Substitutions in a minibinder directed at a bacterial flavodoxin-like domain-containing protein

The surface covered by the binder was a patch of helices and loops on a bacterial flavodoxin-like domain-containing protein, where aromatic and aliphatic side chains lay among polar and charged ones. None of the binders described here was made or assayed, and all structures and binding effects were computed.

Target sequence: MDKKILVVYGSKKGSTAEIAEKIGDTLRRKGSSVDVMDAGTVHDLTPYEKIIIGSSVYMGLWHKNVTRFMKKNIESLEKLPVWLFISGPTGPGNPIEQLDGRLYLDSLRPVIEKIHARNITCFGGKMDPKMLSPFEKWVMKRVDAPEGDFRNWKDIKIWAESICGES

Starting sequence of the 77-residue binder: MERERDYIVGRYRVRLTLRRNPDTGRLYLVGVEELDAATGTPADGEYARVRLDDEADDEPVEDEDQLRSIARALARR

Computed backbone of the complex, before any changes:
């Protein structure tokens, strides 16, 4: 039986897509067959035995294509091994602590609980002012979010490798 | 047509202005204003308000939890 893994992502500025690609590359180097796909393009989960779902997070909100994908496919996802990651915080230190451990809003809780994810984690994000809309610039200034690339590629690789060791 | 939704976050009243796109029916955030929760007067300071009328590419706003999260994020400072 072909052991195929899906890495599905929602990304507004491309930063989370790059994380998803790194996860896919890591899994492939460990011998897995992996598809890395935008959440809006995934229509069929039957080829996959493990699912990794990644979303940008912005003001506590996950990317709508990701939440839509999870809701649409909830019955299949409930029966598969699933890993979740988000990416967003720009700043020093642990990204989960930067969010005070709040990885999703209460409205998403019923979906997250049904999936029974093996793990949910948060990686740092990338903030490039040149890519921000006027509203996003206003928000980033108001919350004093630092610009730059806060993605820890070693942590991302280690997390992906841990998925290879599971079921 | 624009609609306002107010959220109390600590000492602030955060007023979100929404516009419905008549073609799609989806709501878009087009303004944010921070007011003193007790008096209702505009808060002082840089960035106390912003209009987003020329913002073409923002995501539609779909539910109350999204609006409340935006208000909480913007009032944190």
């Amino acid at each position: 039986m072909d052991k195929k893994i899906l890495v599905v992502y929602g990304s507004k500025k491309g930063s989370t897509a790059e994380i998803a690609e790194k996860i896919g590359d890591t899994l492939r180097r460990k011998g897995s067959s992996v598809d890395v796909m935008d959440a809006g393009t995934v229509h069929d989960l039957t080829p996959y035995e493990k699912i990794i779902i990644g979303s940008s997070v912005y003001m506590g909100l996950w990317h709508k294509n990701v939440t839509r994908f999870m809701k649409k496919n909830i019955e299949s996802l409930e029966k598969l091994p699933v890993w979740l990651f988000i990416s967003g915080p720009t700043g020093p230190g642990n990204p989960i602590e930067q969010l005070d451990g709040r990885l999703y809003l209460d409205s998403l809780r019923p979906v997250i609980e049904k999936i029974h994810a093996r793990n949910i984690t948060c990686f740092g994000g990338k903030m490039d002012p040149k890519m921000l809309s006027p509203f996003e610039k206003w928000v980033m200034k108001r919350v004093d979010a630092p610009e730059g690339d806060f993605r820890n590629w070693k942590d991302i690789k280690i997390w992906a490798e841990s998925i290879c060791g599971e079921s | 047509m624009e609609r306002e939704r107010d959220y109390i976050v600590g000492r602030y009243r955060v007023r979100l202005t929404l516009r419905r796109n008549p073609d799609t029916g989806r709501l878009y955030l087009v303004g944010v204003e921070e007011l003193d929760a007790a008096t209702g007067t505009p808060a002082d300071g840089e960035y106390a308000r912003v209009r987003l009328d020329d913002e073409a590419d923002d995501e539609p706003v779909e539910d109350e939890d999204q609006l409340r999260s935006i208000a909480r994020a913007l009032a944190r400072r």

The patch comprised target S133 and the helical stretch from P134 to V143, the segment from Y58 to K64, and several residues between Q98 and S107. Each round made one or more substitutions in the running best, initially the starting design, and compared the variant with it. Only improvements were carried forward.

In round 1, carrying I70→M + R77→F, the binder was predicted to bind worse than the running best. Position 70 lay in the binder's helix and position 77 at its C terminus. Neither design could be placed reliably on the target, so contacts could not explain the loss, and neither substitution could be singled out.

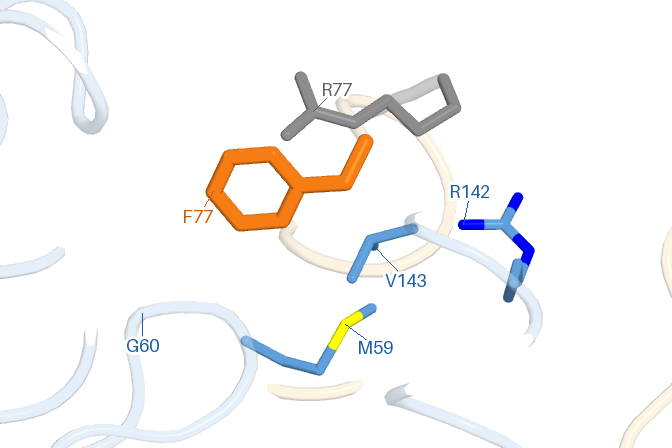
R77→F near target M59, G60, R142 and V143, with the earlier binder superposed on the new pose, the old side chain gray, the new one orange and target residues blue. Throughout, dashed lines are the polar contacts of just the one model drawn; the text follows the consensus of the predictions, so the two can differ.

In round 2, variant E55→D + D65→E behaved in the model as a binder roughly equivalent to the running best. One acidic side chain was shortened in a loop and another lengthened in the helix, conserving charge. The binding orientation remained uncertain.

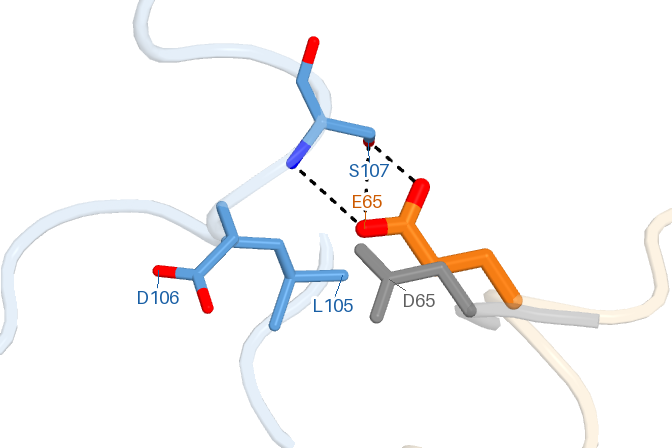
D65→E with target L105, D106 and S107.

For round 3, our calculations indicated that E34→R + D65→M disfavored complex formation. The pair reversed a charge on the binder's third strand and removed one from its helix. No dependable model of the complex emerged, and the two effects could not be separated.

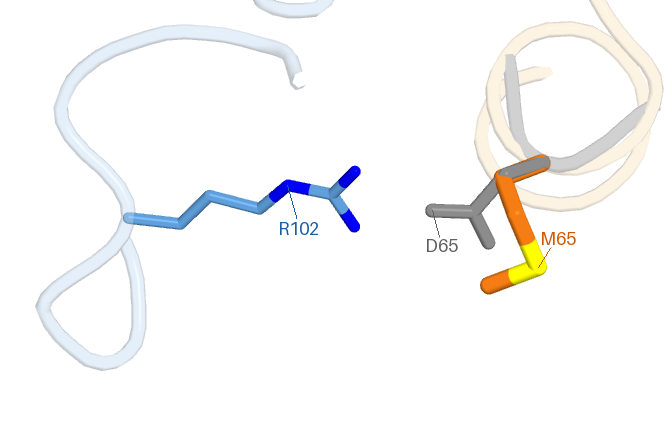
D65→M near target R102, with the earlier binder superposed on the new pose.

Following L52→F in round 4, computed affinity was approximately maintained. An aromatic ring replaced a branched aliphatic side chain on the binder's fourth strand, but the placement on the target was still too uncertain to assign contacts.

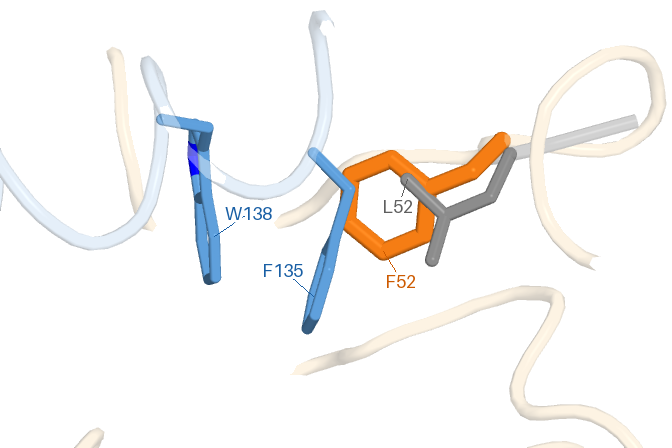
L52→F with target F135 and W138.

Predicted affinity for the Y47→L variant went down in round 5. This binder loop position lost its ring and hydroxyl group, although without a trustworthy pose the cost could not be traced to any contact. The starting design remained the running best.

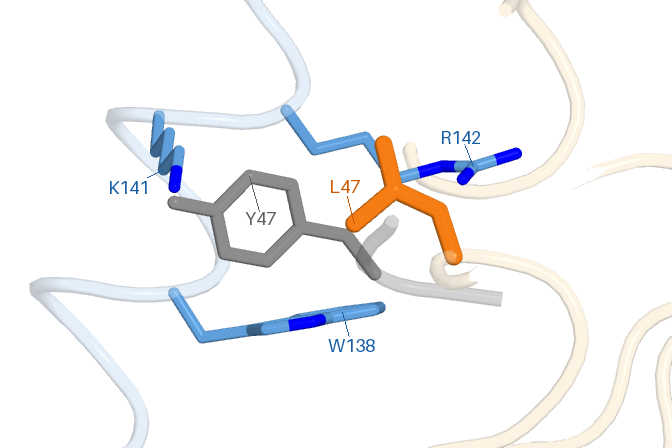
Y47→L with target W138, K141 and R142.

After D65→E alone in round 6, predicted affinity was higher, and the binder now adopted a well-defined pose. From the helix, E65 lay against target L105, D106 and S107, hydrogen bonding to the backbone of D106 and S107 and to the S107 side chain. The extra methylene probably let the carboxylate reach these partners, outweighing the nearby negative charge of D106. By inference, E55→D had offset this benefit in round 2. D65→E was carried forward.

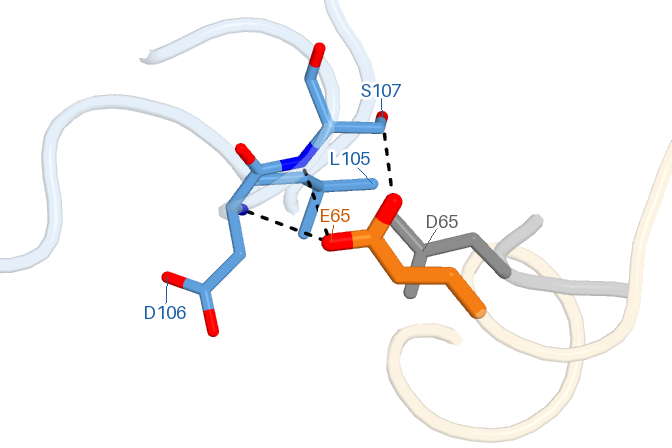
D65→E beside target L105, D106 and S107.

In round 7, carrying E34→I, the binder was predicted to bind far better than the running best. On the third strand, a salt bridge from E34 to target R142 gave way to packing of I34 against the same arginine, and binder R76 no longer sat close to that like charge. Isoleucine suits a strand and can cover the aliphatic part of an arginine, which may have been worth more than an exposed ion pair; reduced repulsion may also have helped. E34→I was retained alongside D65→E.

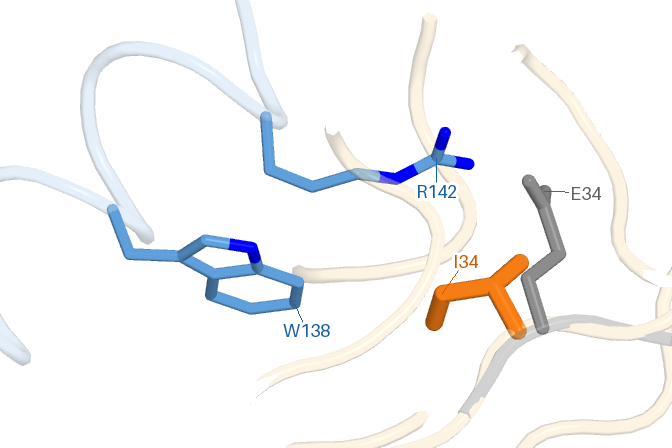
E34→I with target W138 and R142.

In round 8, variant Y47→L behaved computationally as a compromised binder, as it had on the earlier background. The tyrosine had rested on target W138, K141 and R142, whereas leucine reached only K141 and R142. Contacts of binder L29 with target F135 and of binder L74 with target W138 also disappeared. The broad ring seemed better able to span the tryptophan and its basic neighbors.

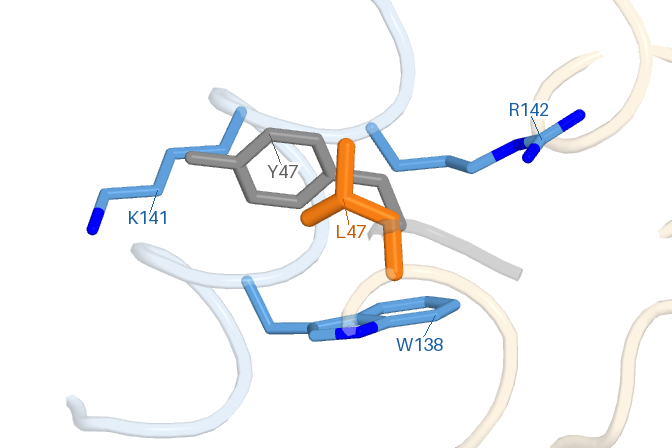
Y47→L beside target W138, K141 and R142.

For round 9, our calculations indicated that A73→L disfavored complex formation. In the binder's helix, alanine had touched target M59, and leucine extended to V143 as well. Binder E55 gained a hydrogen bond to target S133 and binder E65 gained packing against target D106, but binder I70 and L74 parted from target L61 and M59, respectively. The larger side chain may have made its contacts at the expense of its helical neighbors in this background.

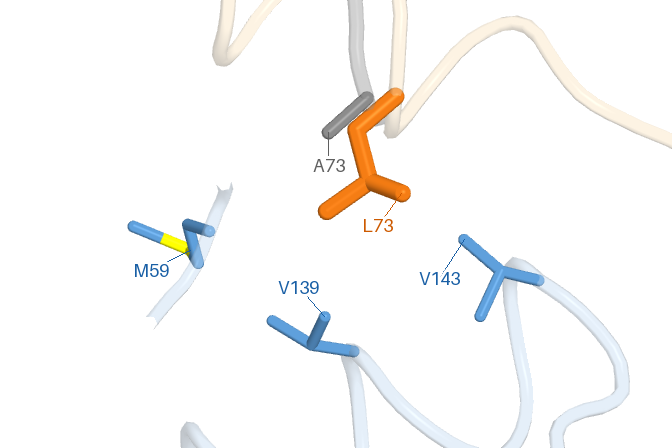
A73→L with target M59, V139 and V143.

Following A48→S in round 10, modelled affinity stayed near that of the running best. Both side chains only grazed target W138 from a binder loop, leaving the added hydroxyl little to do. Binder L74 again lost contact with target W138, which suggested that this loss alone did not account for round 8.

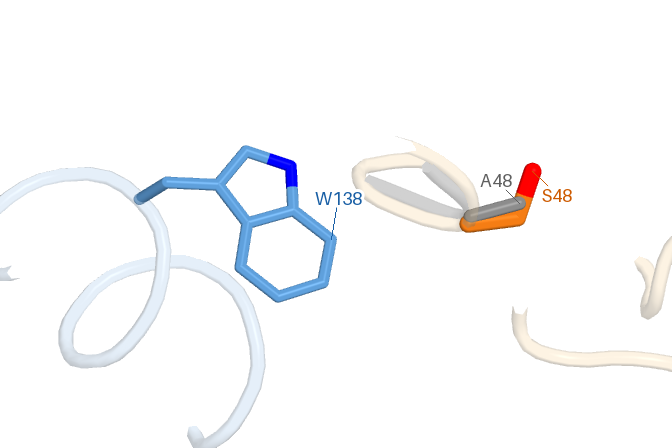
A48→S with target W138.

Predicted affinity for the Y12→W variant stayed about the same in round 11. On the binder's second strand, either aromatic residue made only marginal contact with target R142, so the larger ring apparently added no useful packing. The contact between binder L74 and target W138 was lost here too.

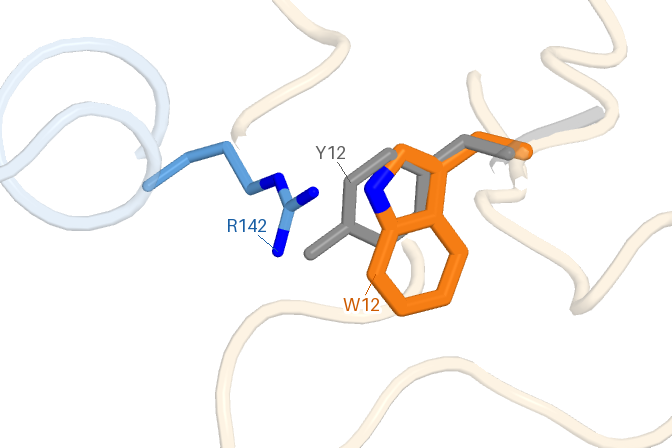
Y12→W with target R142.

After V50→W in round 12, expected affinity was essentially the same. Like valine, tryptophan on the fourth strand lay against target F135 and W138, while binder L52 lost its contact with F135. The added bulk appeared to redistribute packing without improving it.

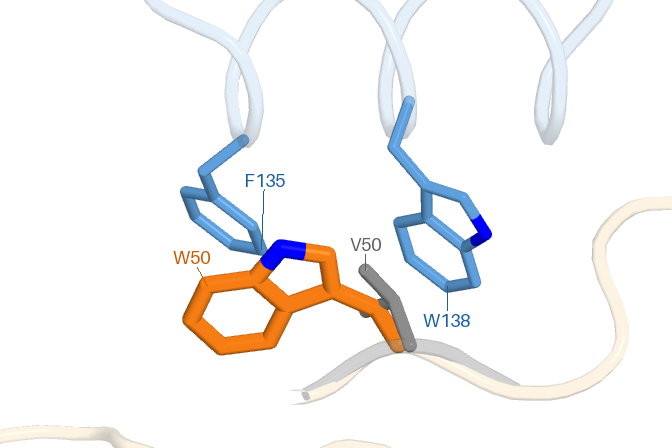
V50→W with target F135 and W138.

In round 13, carrying R49→L, the binder was predicted to bind far worse than the running best. The backbone of R49, on the fourth strand, had hydrogen bonded to target W138, whereas leucine made no persistent contact. Binder Y47 also separated from target K141 and R142, and binder L74 from target W138, although binder E65 gained packing against target D106. Because leucine has the same backbone groups, the effect was probably indirect, with arginine helping to hold the strand and the preceding loop in position.

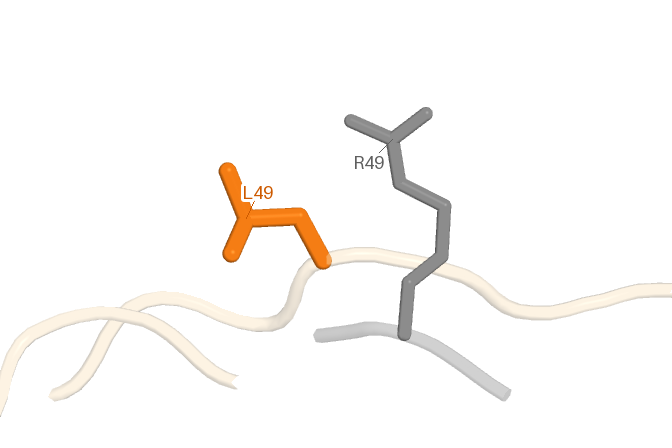
R49→L, with the earlier binder superposed on the new pose and no target residue near enough to draw.

In round 14, variant D58→A + A73→L behaved in the model as an improved binder and became the running best. Binder L73 again reached target V143 as well as M59, while loop position 58 had no lasting target contact before or after. Nearby, binder L52 and D57 came to rest on target P134, and binder E59 formed a hydrogen bond to target Y58. Binder V50 left target F135, and binder E65 lost both its hydrogen bond to the backbone of target D106 and its proximity to that residue's charge.

Since A73→L alone had been unfavorable on the same background, D58→A made the difference, at least in the presence of L73. Removing a charge from this very acidic loop may have let it settle against the target. D58→A was not examined alone, so whether the leucine contributed remained open.

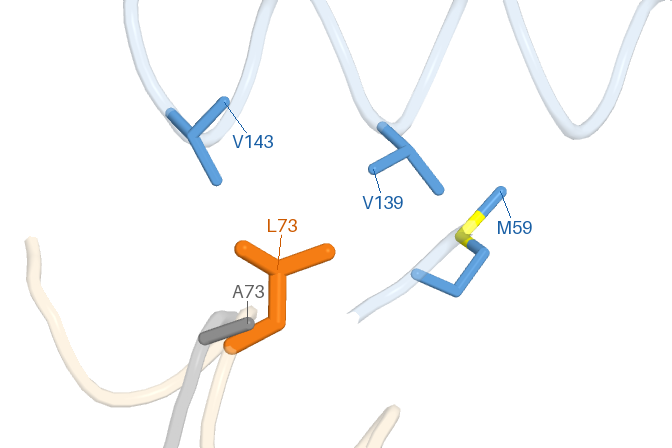
A73→L beside target M59, V139 and V143.

For round 15, our calculations indicated that L29→F strongly disfavored complex formation. Both residues met target F135 from the binder's third strand, and the only contact lost was that of binder L52 with target P134. The ring may have crowded a closely fitted site, but the contacts did not explain so large a penalty.

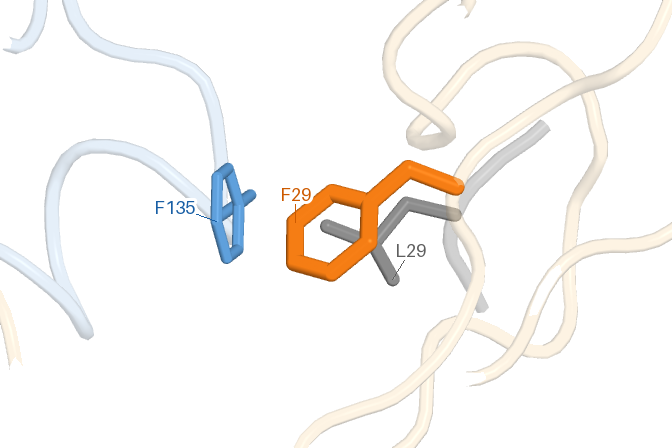
L29→F with target F135.

Following V50→K in round 16, computed affinity was broadly maintained. Lysine lay against target W138 as valine had, presumably through its methylene chain. Together with round 12, this suggested a strand position that accepted quite different side chains offering some nonpolar surface.

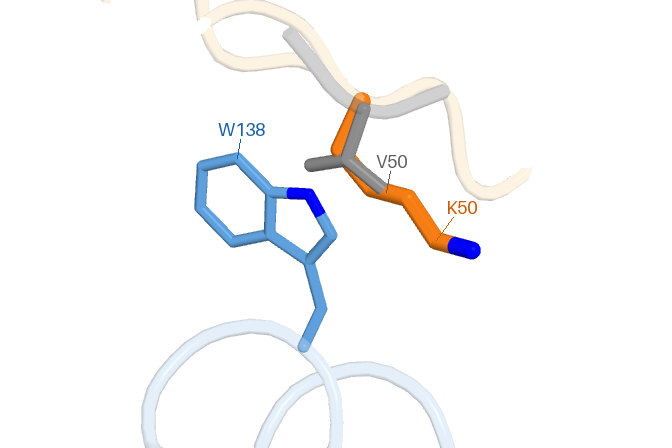
V50→K with target W138.

Predicted affinity for the A48→S variant stayed about the same in round 17. Serine brushed target R142 as well as W138, but neither contact was substantial, consistent with a position at the rim of the interface.

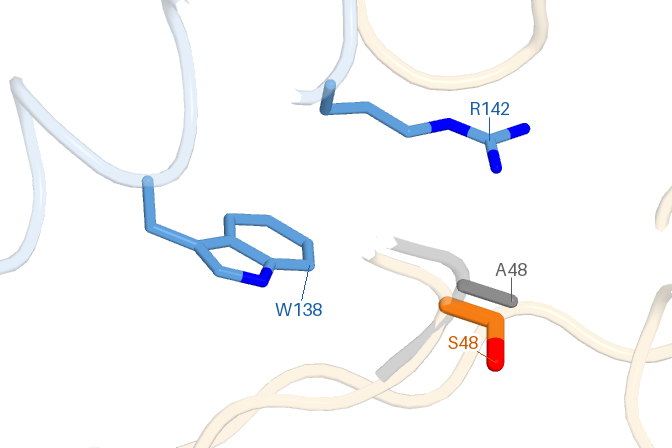
A48→S with target W138 and R142.

The best design overall was that of round 14, which carried E34→I + D58→A + D65→E + A73→L. It was predicted to bind far better than the starting design, with a confidently modelled interface.

Final binder sequence: MERERDYIVGRYRVRLTLRRNPDTGRLYLVGVEILDAATGTPADGEYARVRLDDEADAEPVEDEEQLRSIARLLARR

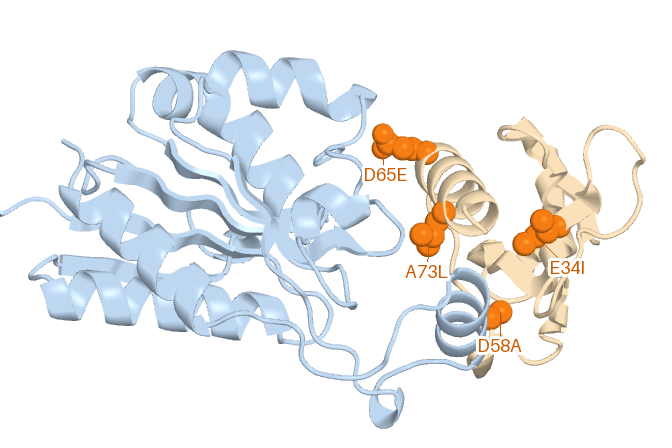
The final complex, with the target pale blue, the binder pale orange and side chains that differ from the start shown as orange spheres.

Taken together, the predictions favored a binder that covered the target's P134 to V143 helix with fitted, largely nonpolar side chains. Binder L29 and L52 met target F135; binder V32, Y47, V50 and L74 surrounded target W138; and binder I34, Y47, L74 and R77 lay along target R142. The clearest preferences were for isoleucine over a salt-bridging glutamate at binder position 34, leucine over phenylalanine at 29, tyrosine over leucine at 47, and arginine over leucine at 49. Elsewhere, the binder's helix covered target M59 with I70 and L73 and target L61 with E65, Q66 and S69, and the predictions favored glutamate at 65, apparently long enough to hydrogen bond to target S107. Leucine at 73 was favored only together with alanine at 58.

The calculations argued against aromatic bulk at binder position 29, removal of the ring at 47, and a hydrophobic replacement at 49, even though that residue met the target through its backbone. Binder positions 12, 48 and 50 tolerated the substitutions tried but offered no predicted gain.